The target was tRNA-specific adenosine deaminase: MRQPQIIDRSRDQEFMRLALELAAQGAAMGEVPVGAVLVQHGQVIGRGFNCPISGSDPSAHAEMVAIRAAAQAASNYRLPGSTLYVTLEPCSMCAGLIVHSRINRVVYGALEPKAGVVQSQGQFFTQGFLNHRVIFEGGVLAEECGTILSEFFKARRAKA

The starting design was a 94-residue minibinder: SRFLDAAERIAARARGPDDDDEYEDRAELYEFAALFYYLEEDPDDGVDPDRLERVVDALEAVADSPVARRIFGDRFLHFVARRLRALIARLRAR

Structure prediction before any mutation:
């Protein structure tokens, strides 16, 4: 039995632009530029950018930072009715956290061909072993999200 | 098209010497992925299905090579090829 799912996409580009601003902050620190915002009831409740180098923390992906901030502020590790915007397709670590935190919807910009598990390397959110269904959509501001990454690596190659 | 040019470069590189350069690998990975998404968003604008098919054949031929797997992992080029063959079929049905 299928129930209608009402998804409001009207602000997706707005929130992805906020995530891109966070990605740019990471780039300014020499981090691979990935940004994320978590939105609930139309409000940003968590923000993060990729910072595993700066923080000496291999788990400090943009999604992880944003979700941790939101969970701390809510005093709850479950974040139902929320949407995560991230500039890059989630890896398996972050996809698992998205499920565990009960996020309802994830929106990503660019594909992560090597590590992305939403569509590039697998179909993580549709797997039968998961106990929570995550609605997922890619491609929001994909060109901008991909360009910030490719230009970051081009600039670092030029220094080498 | 920029996608087709990038895909031809990838196929040629995967057949050549394995010149491991992490920054070049990362730049190519994200540039190719962005161009692929752009092509899928507006697929019908000037794409020659015969050239696209030759490119897809070339990508599939190298998808499991050590160079391609280092850059894109095990599945991404196969995923791209499947999506582009569906596009080719749509373009030819017009």
């Amino acid at each position: 039995m299928r129930q209608p799912q009402i998804i409001d996409r009207s602000r997706d580009q707005e929130f992805m632009r906020l995530a891109l601003e966070l990605a740019a902050q990471g780039a300014a620190m020499g981090e691979v530029p990935v940004g994320a915002v978590l939105v609930q009831h139309g409000q940003v409740i968590g923000r993060g950018f990729n910072c595993p180098i700066s923080g000496s923390d291999p788990s400090a992906h943009a999604e992880m930072v944003a979700i941790r901030a939101a969970a701390q502020a809510a005093s709850n590790y479950r974040l139902p009715g929320s949407t995560l915007y991230v500039t890059l397709e989630p890896c398996s670590m972050c996809a698992g956290l998205i499920v565990h935190s009960r996020i309802n919807r994830v929106v990503y910009g660019a594909l992560e061909p090597k590590a992305g598990v939403v569509q590039s390397q697998g179909q993580f959110f549709t797997q039968g072993f998961l106990n929570h269904r995550v609605i997922f959509e890619g491609g929001v501001l994909a060109e901008e999200c991909g360009t910030i990454l490719s230009e970051f690596f081009k600039a670092r190659r030029a220094k080498a | 098209s920029r996608f087709l040019d990038a895909a031809e470069r990838i196929a040629a590189r995967a057949r050549g010497p394995d010149d491991d350069d992490e920054y070049e690998d990362r730049a190519e990975l994200y540039e190719f992925a962005a161009l692929f998404y752009y092509l899928e968003e507006d697929p019908d604008d000037g794409v020659d299905p015969d050239r696209l098919e030759r490119v897809v054949d070339a990508l599939e031929a190298v998808a499991d090579s050590p160079v391609a797997r280092r850059i894109f992992g095990d599945r991404f080029l196969h995923f791209v090829a499947r999506r582009l063959r569906a596009l080719i079929a749509r373009l030819r049905a017009r």

The site had two parts. A target helix presented L149 and F153 beside the basic K154, R156 and R157, with E143 near its other end. Neighbouring loops offered L111, P113, K114 and the polar stretch from Q119 to Q121. The binder laid helix 2 across both parts, while helices 4 and 5 and their connecting loop met the target loops. All structures and binding effects here are computed, not measured, and may be mistaken.

## Round 1: Y23W/R75Y

Binder Y23 lay against target F153, R156 and R157, while binder R75 hydrogen-bonded to target Q121. With both replaced, predicted affinity decreased. The variant could not be placed reliably, leaving it unclear which mutation was responsible.

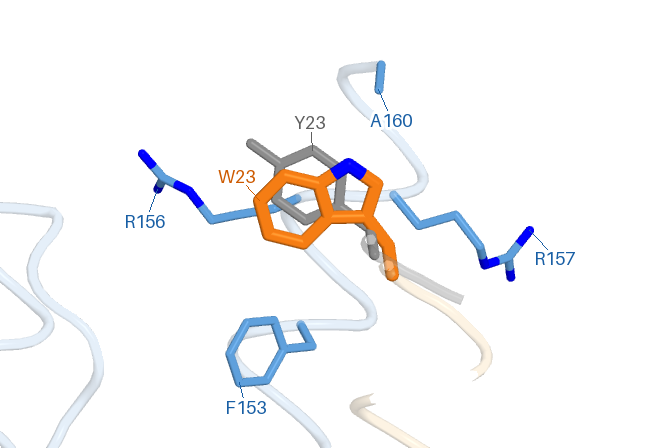
Y23W beside target F153, R156, R157 and A160, with the old side chain gray, the new one orange and the target residues blue. Only one of the repeated predictions is pictured each time, with dashes for its possible hydrogen bonds; the text follows the consensus of the predictions, so the two can differ.

## Round 2: R26V/R70D

Two binder arginines were replaced: R26, which rested on target F153, and R70, whose backbone hydrogen-bonded to target K114. The result was a large predicted loss, with no dependable model of the complex. Valine's poor fit to helices or the more negative charge may have contributed.

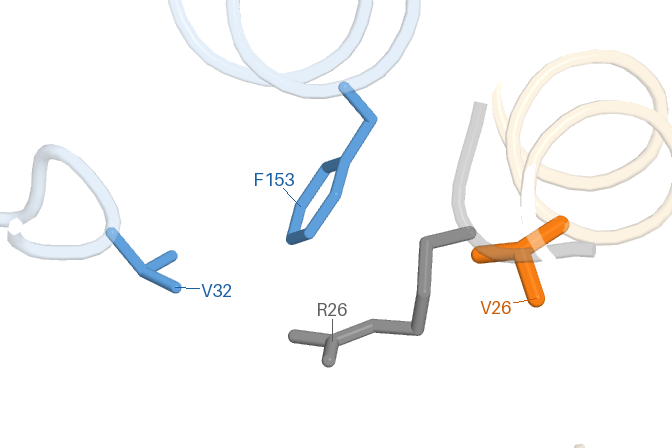
R26V near target V32 and F153, with the variant laid onto the earlier design's pose.

## Round 3: R69K

Binder R69, in helix 4, only grazed target K114. Lysine left predicted affinity about the same and was not kept. It was equally peripheral and carried the same charge, which probably explains the indifference.

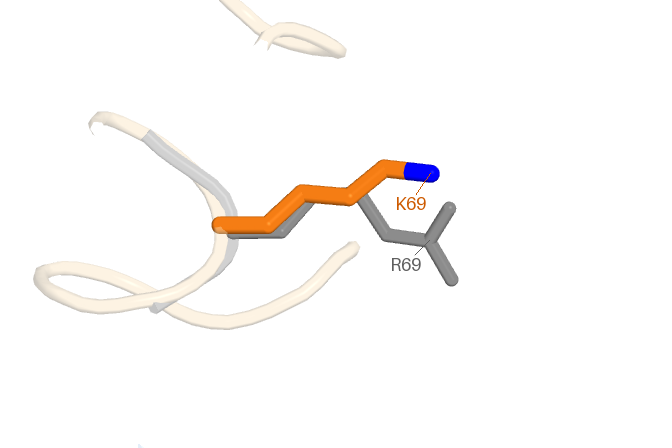
R69K, with no target residue close enough to be drawn.

## Round 4: A27D/D74S

Binder A27 touched target F153, and the backbone of binder D74 hydrogen-bonded to target Q121. The pair performed much like the starting design in silico and was set aside.

D27 formed a salt bridge with target R157, and S74 kept the backbone bond. Among other shifts, binder F76 gained a backbone bond to target S120, while binder E31 lost its salt bridge to target K154. Gains and losses may have cancelled.

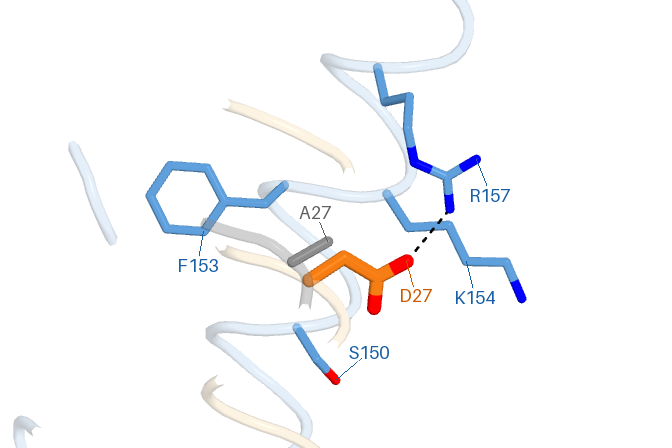
A27D among target S150, F153, K154 and R157.

## Round 5: R26K/F76D

Binder R26 leaned on target F153, and binder F76 nestled against target L111, P113 and S120. Predicted affinity was far lower for the double mutant, and no convincing binding mode emerged. Putting a carboxylate against a largely nonpolar patch seems the likelier cause, although the two mutations were not separated.

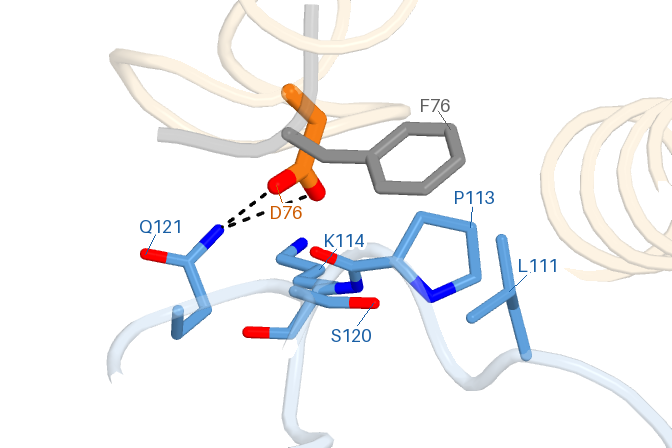
F76D with target L111, P113, K114, S120 and Q121.

## Round 6: L29S

Binder L29, in helix 2, sat against target P113. Serine alone produced a large predicted gain, and this variant became the working design.

S29 still touched P113. Binder A27 picked up target S150, and binder Y37 lost its hydrogen bond to the backbone of target G139. These changes do not explain so large an effect, but the leucine may have crowded the target loop.

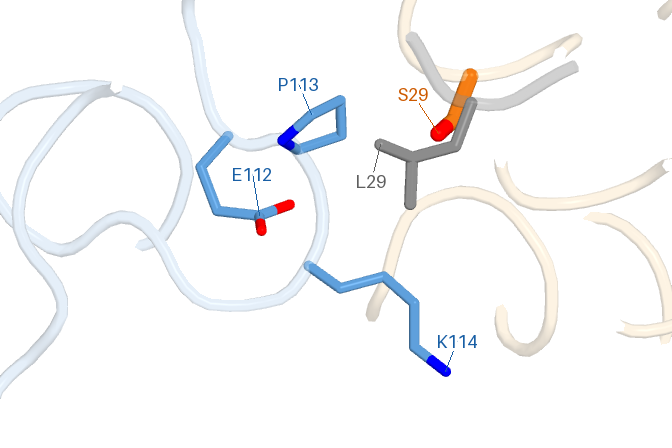
L29S next to target E112, P113 and K114.

## Round 7: R75G

In the working design, R75 lay against target Q121 and hydrogen-bonded to it through its own backbone. The glycine variant underperformed in silico. The bond survived but the packing disappeared, suggesting that the side chain contributed; glycine may also have loosened the binder loop.

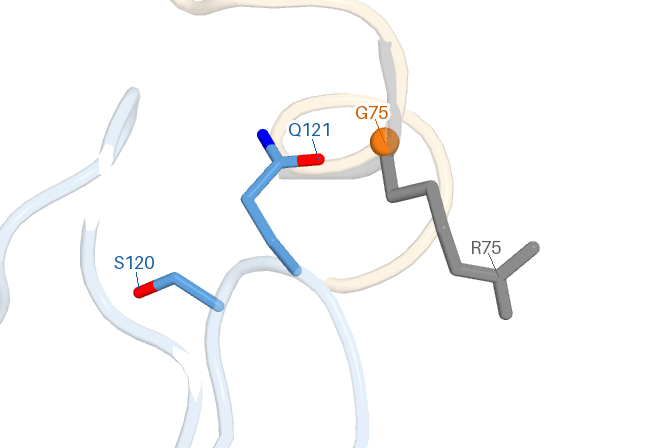
R75G beside target S120 and Q121.

## Round 8: R26D/Y30F/D74R

Binder R26 touched target F153, and binder D74 brushed target Q121. Binder Y30 sat among target L88, E112, P113, L149 and F153, hydrogen-bonding to E112. Together the mutations lowered predicted affinity.

F30 kept the packing without the hydrogen bond, and R74 remained marginal. D26 formed a salt bridge with target K114, which lost its bond to the backbone of binder R70. That exchange may have been unfavorable, but no single mutation can be blamed.

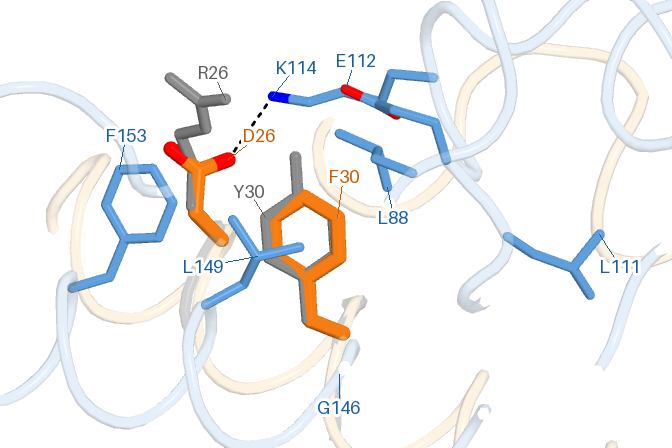
Y30F and R26D with target L88, L111, E112, K114, G146, L149 and F153.

## Round 9: R69Y/G73D

Binder R69 and G73 both skirted target K114, with G73 also just reaching target Q121. Predicted affinity decreased sharply.

Y69 made a backbone bond to K114 and D73 pressed against Q121, but binder R70, F72 and R75 all lost their backbone bonds to those target residues. Glycine may have allowed a turn or a close approach that aspartate could not, though the tyrosine could share the blame.

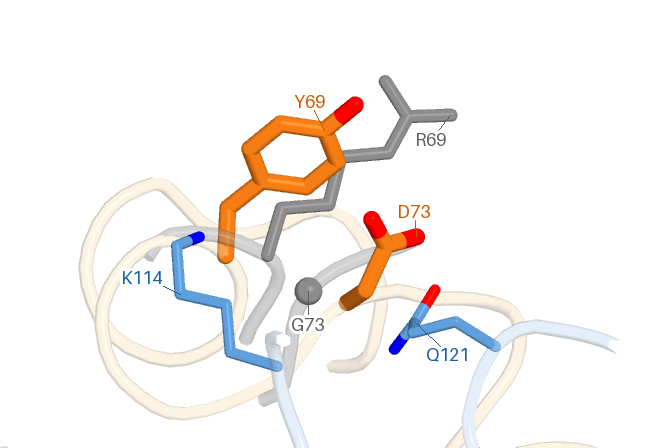
G73D and R69Y near target K114 and Q121.

## Round 10: R2V/F72Y

Binder R2 formed a salt bridge with target E143. Binder F72 covered target P113 and made a backbone bond to target Q121. Predicted affinity was essentially unchanged, so the working design stood.

Y72 preserved both interactions, whereas V2 made no lasting contact. Apparently the salt bridge was dispensable and the extra hydroxyl tolerated.

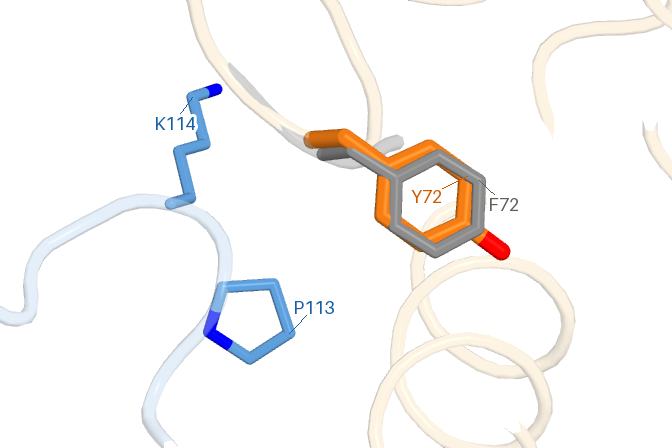
F72Y beside target P113 and K114.

## Round 11: F36V/F72L

Two binder rings gave way to smaller side chains: F36, on target L111, and F72, on target P113. This brought a predicted loss.

Both replacements still reached their partners, but L72 lacked the backbone bond to target Q121. New contacts elsewhere, including binder A34 with target G146, did not compensate. One or both rings probably filled the space better.

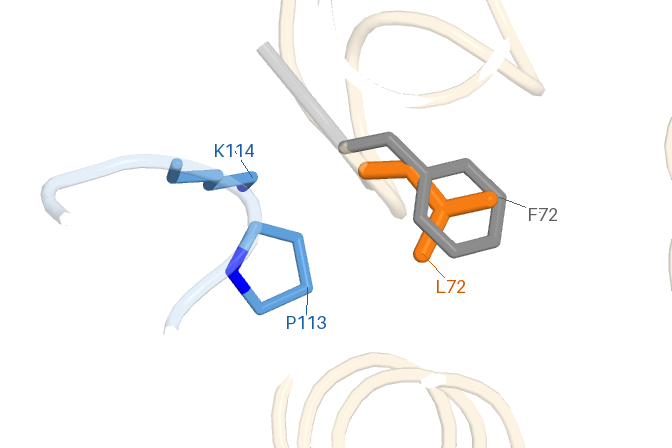
F72L beside target P113 and K114.

## Round 12: F76L

Binder F76 spanned target L111, P113 and S120. With leucine there, predicted affinity was lower.

L76 no longer reached L111, and binder F72 came away from P113, although binder A33 now met L111. Hydrophobicity alone seems insufficient at this position, where the ring's breadth probably matters.

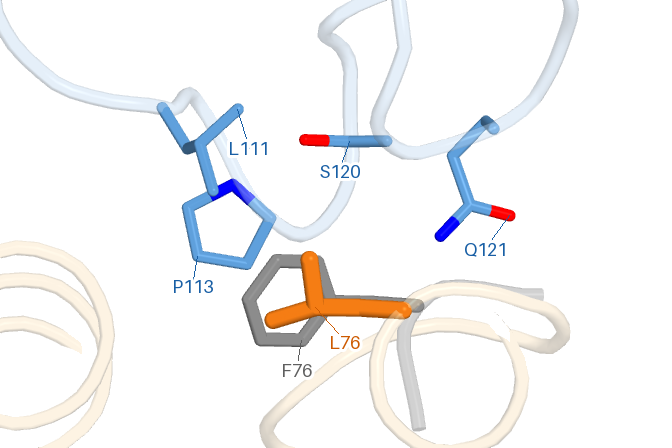
F76L with target L111, P113, S120 and Q121.

## Round 13: R26D/E31L/D74T

Binder R26 contacted target F153, E31 paired with target K154, and D74 lay at the fringe of target Q121. The triple mutant underperformed badly in silico, and its position on the target was uncertain. Leucine cannot form the salt bridge, which may have compounded any cost of reversing the charge at position 26.

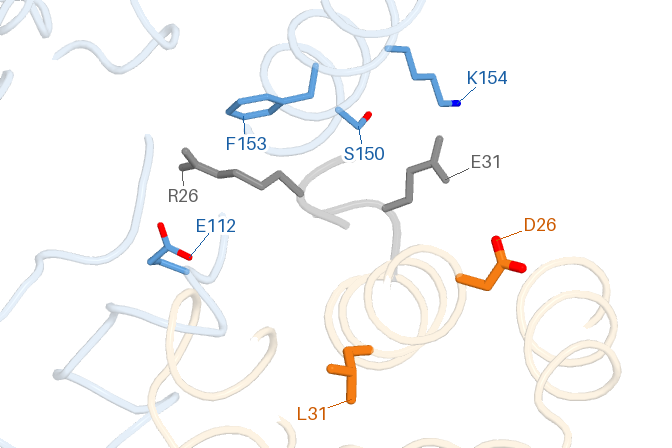
R26D and E31L near target E112, S150, F153 and K154, with the variant laid onto the earlier design's pose.

## Round 14: Y30F/Y38R/E41R

Binder Y30 sat between the target helix and loops, hydrogen-bonded to target E112. Binder Y38 and E41 scarcely reached target E143 and G139, respectively. Predicted affinity increased, and all three mutations joined L29S in the working design.

R38 formed a salt bridge with E143, while R41 touched G139 and hydrogen-bonded to the backbone of target G138. F30 kept the ring's contacts and added target S150. The arginines plausibly helped, but Y30F appeared in both a predicted loss and a predicted gain, so its own effect remained unresolved.

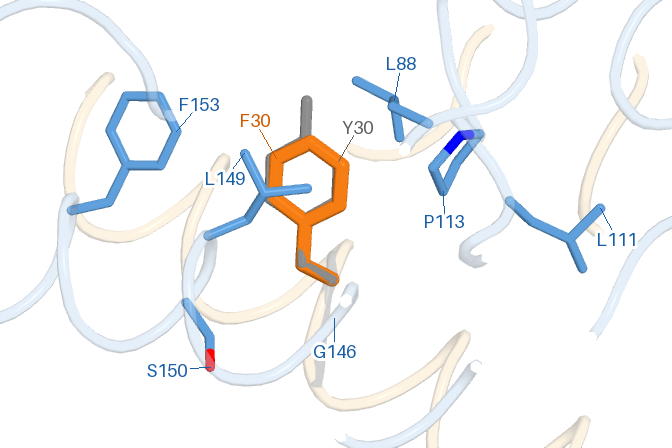
Y30F among target L88, L111, P113, G146, L149, S150 and F153.

## Round 15: F79W

Binder F79, in helix 5, rested against target Q119. Tryptophan made no appreciable difference to predicted affinity and was not carried forward. The larger ring also reached target L111, and binder A33 met target P113, but the added contact apparently offered little net benefit.

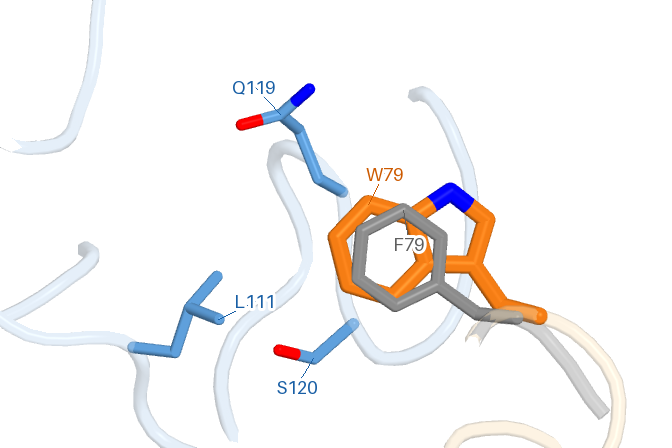
F79W with target L111, Q119 and S120.

## Round 16: E24H/Y37Q

Binder E24 lay against target R157, and binder Y37 covered target L111, G139 and A142. The variant outperformed the working design in silico and replaced it.

H24 kept the contact with R157. Q37 hydrogen-bonded to the backbone of target G109 and L111 while fitting against A110, L111 and A142. Elsewhere, binder R75 lost a bond to the backbone of target Q121. An amide suits exposed loop backbone, making Q37 an attractive explanation, though it was never tested without H24.

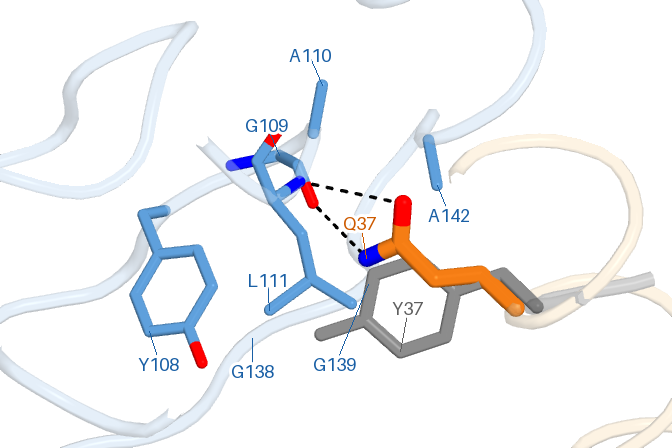
Y37Q with target Y108, G109, A110, L111, G138, G139 and A142.

## Round 17: Y23W/F30P

Binder Y23 lay along target F153, R156, R157 and A160, and binder F30 was surrounded by target L88, E112, P113, L149, S150 and F153. Replacing both caused a large predicted loss, and no trustworthy pose remained. Proline probably disrupted helix 2 as well as removing a central ring, though Y23W may have contributed.

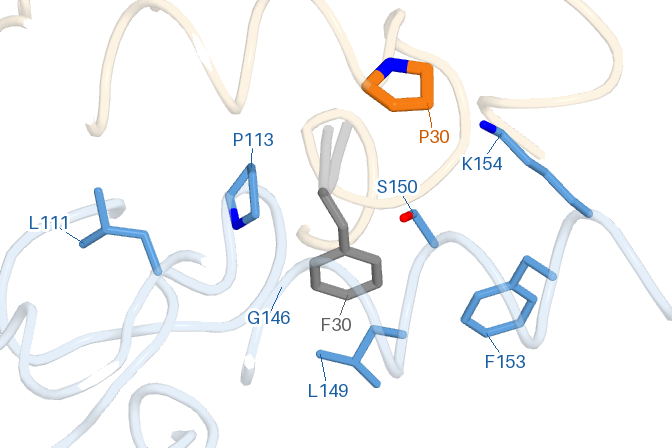
F30P near target L111, P113, G146, L149, S150, F153 and K154, with the variant laid onto the earlier design's pose.

## The final design

The best design came from round 16 and carried E24H/L29S/Y30F/Y37Q/Y38R/E41R. Its predicted affinity was far higher than that of the starting design, and its interface was modelled with confidence.

Its sequence was: SRFLDAAERIAARARGPDDDDEYHDRAESFEFAALFQRLERDPDDGVDPDRLERVVDALEAVADSPVARRIFGDRFLHFVARRLRALIARLRAR

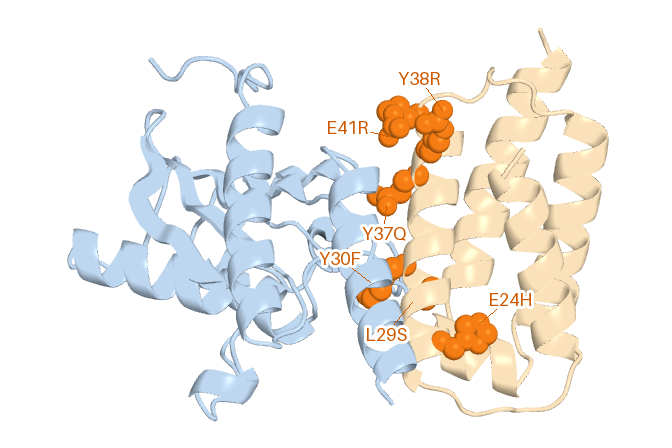
The whole final complex, with the target pale blue, the binder pale orange and the side chains that differ from the start as orange spheres.

## What this target wants

The predictions favored aromatic binder residues over the target's nonpolar patches: Y23 and F30 around target F153, and F36, F72 and F76 over target L111 and P113. Beside that proline, binder position 29 did far better with a small serine than with leucine, the clearest predicted gain from a single mutation.

Around this core, the favored design matched polar groups. Binder Q37 bonded to target loop backbone, and binder D21, R26, E31 and R38 paired with target R157, E112, K154 and E143, respectively, though their separate contributions were not established. The backbones of binder R70, F72 and R75 held target K114 and Q121.

The predictions argued directly against shrinking binder F76 to leucine or stripping the side chain from R75. Less certainly, because the mutations came in combinations, they also argued against replacing Y23, R26 or G73, trimming the rings at 36 and 72, putting a charge at 76, or introducing proline into helix 2.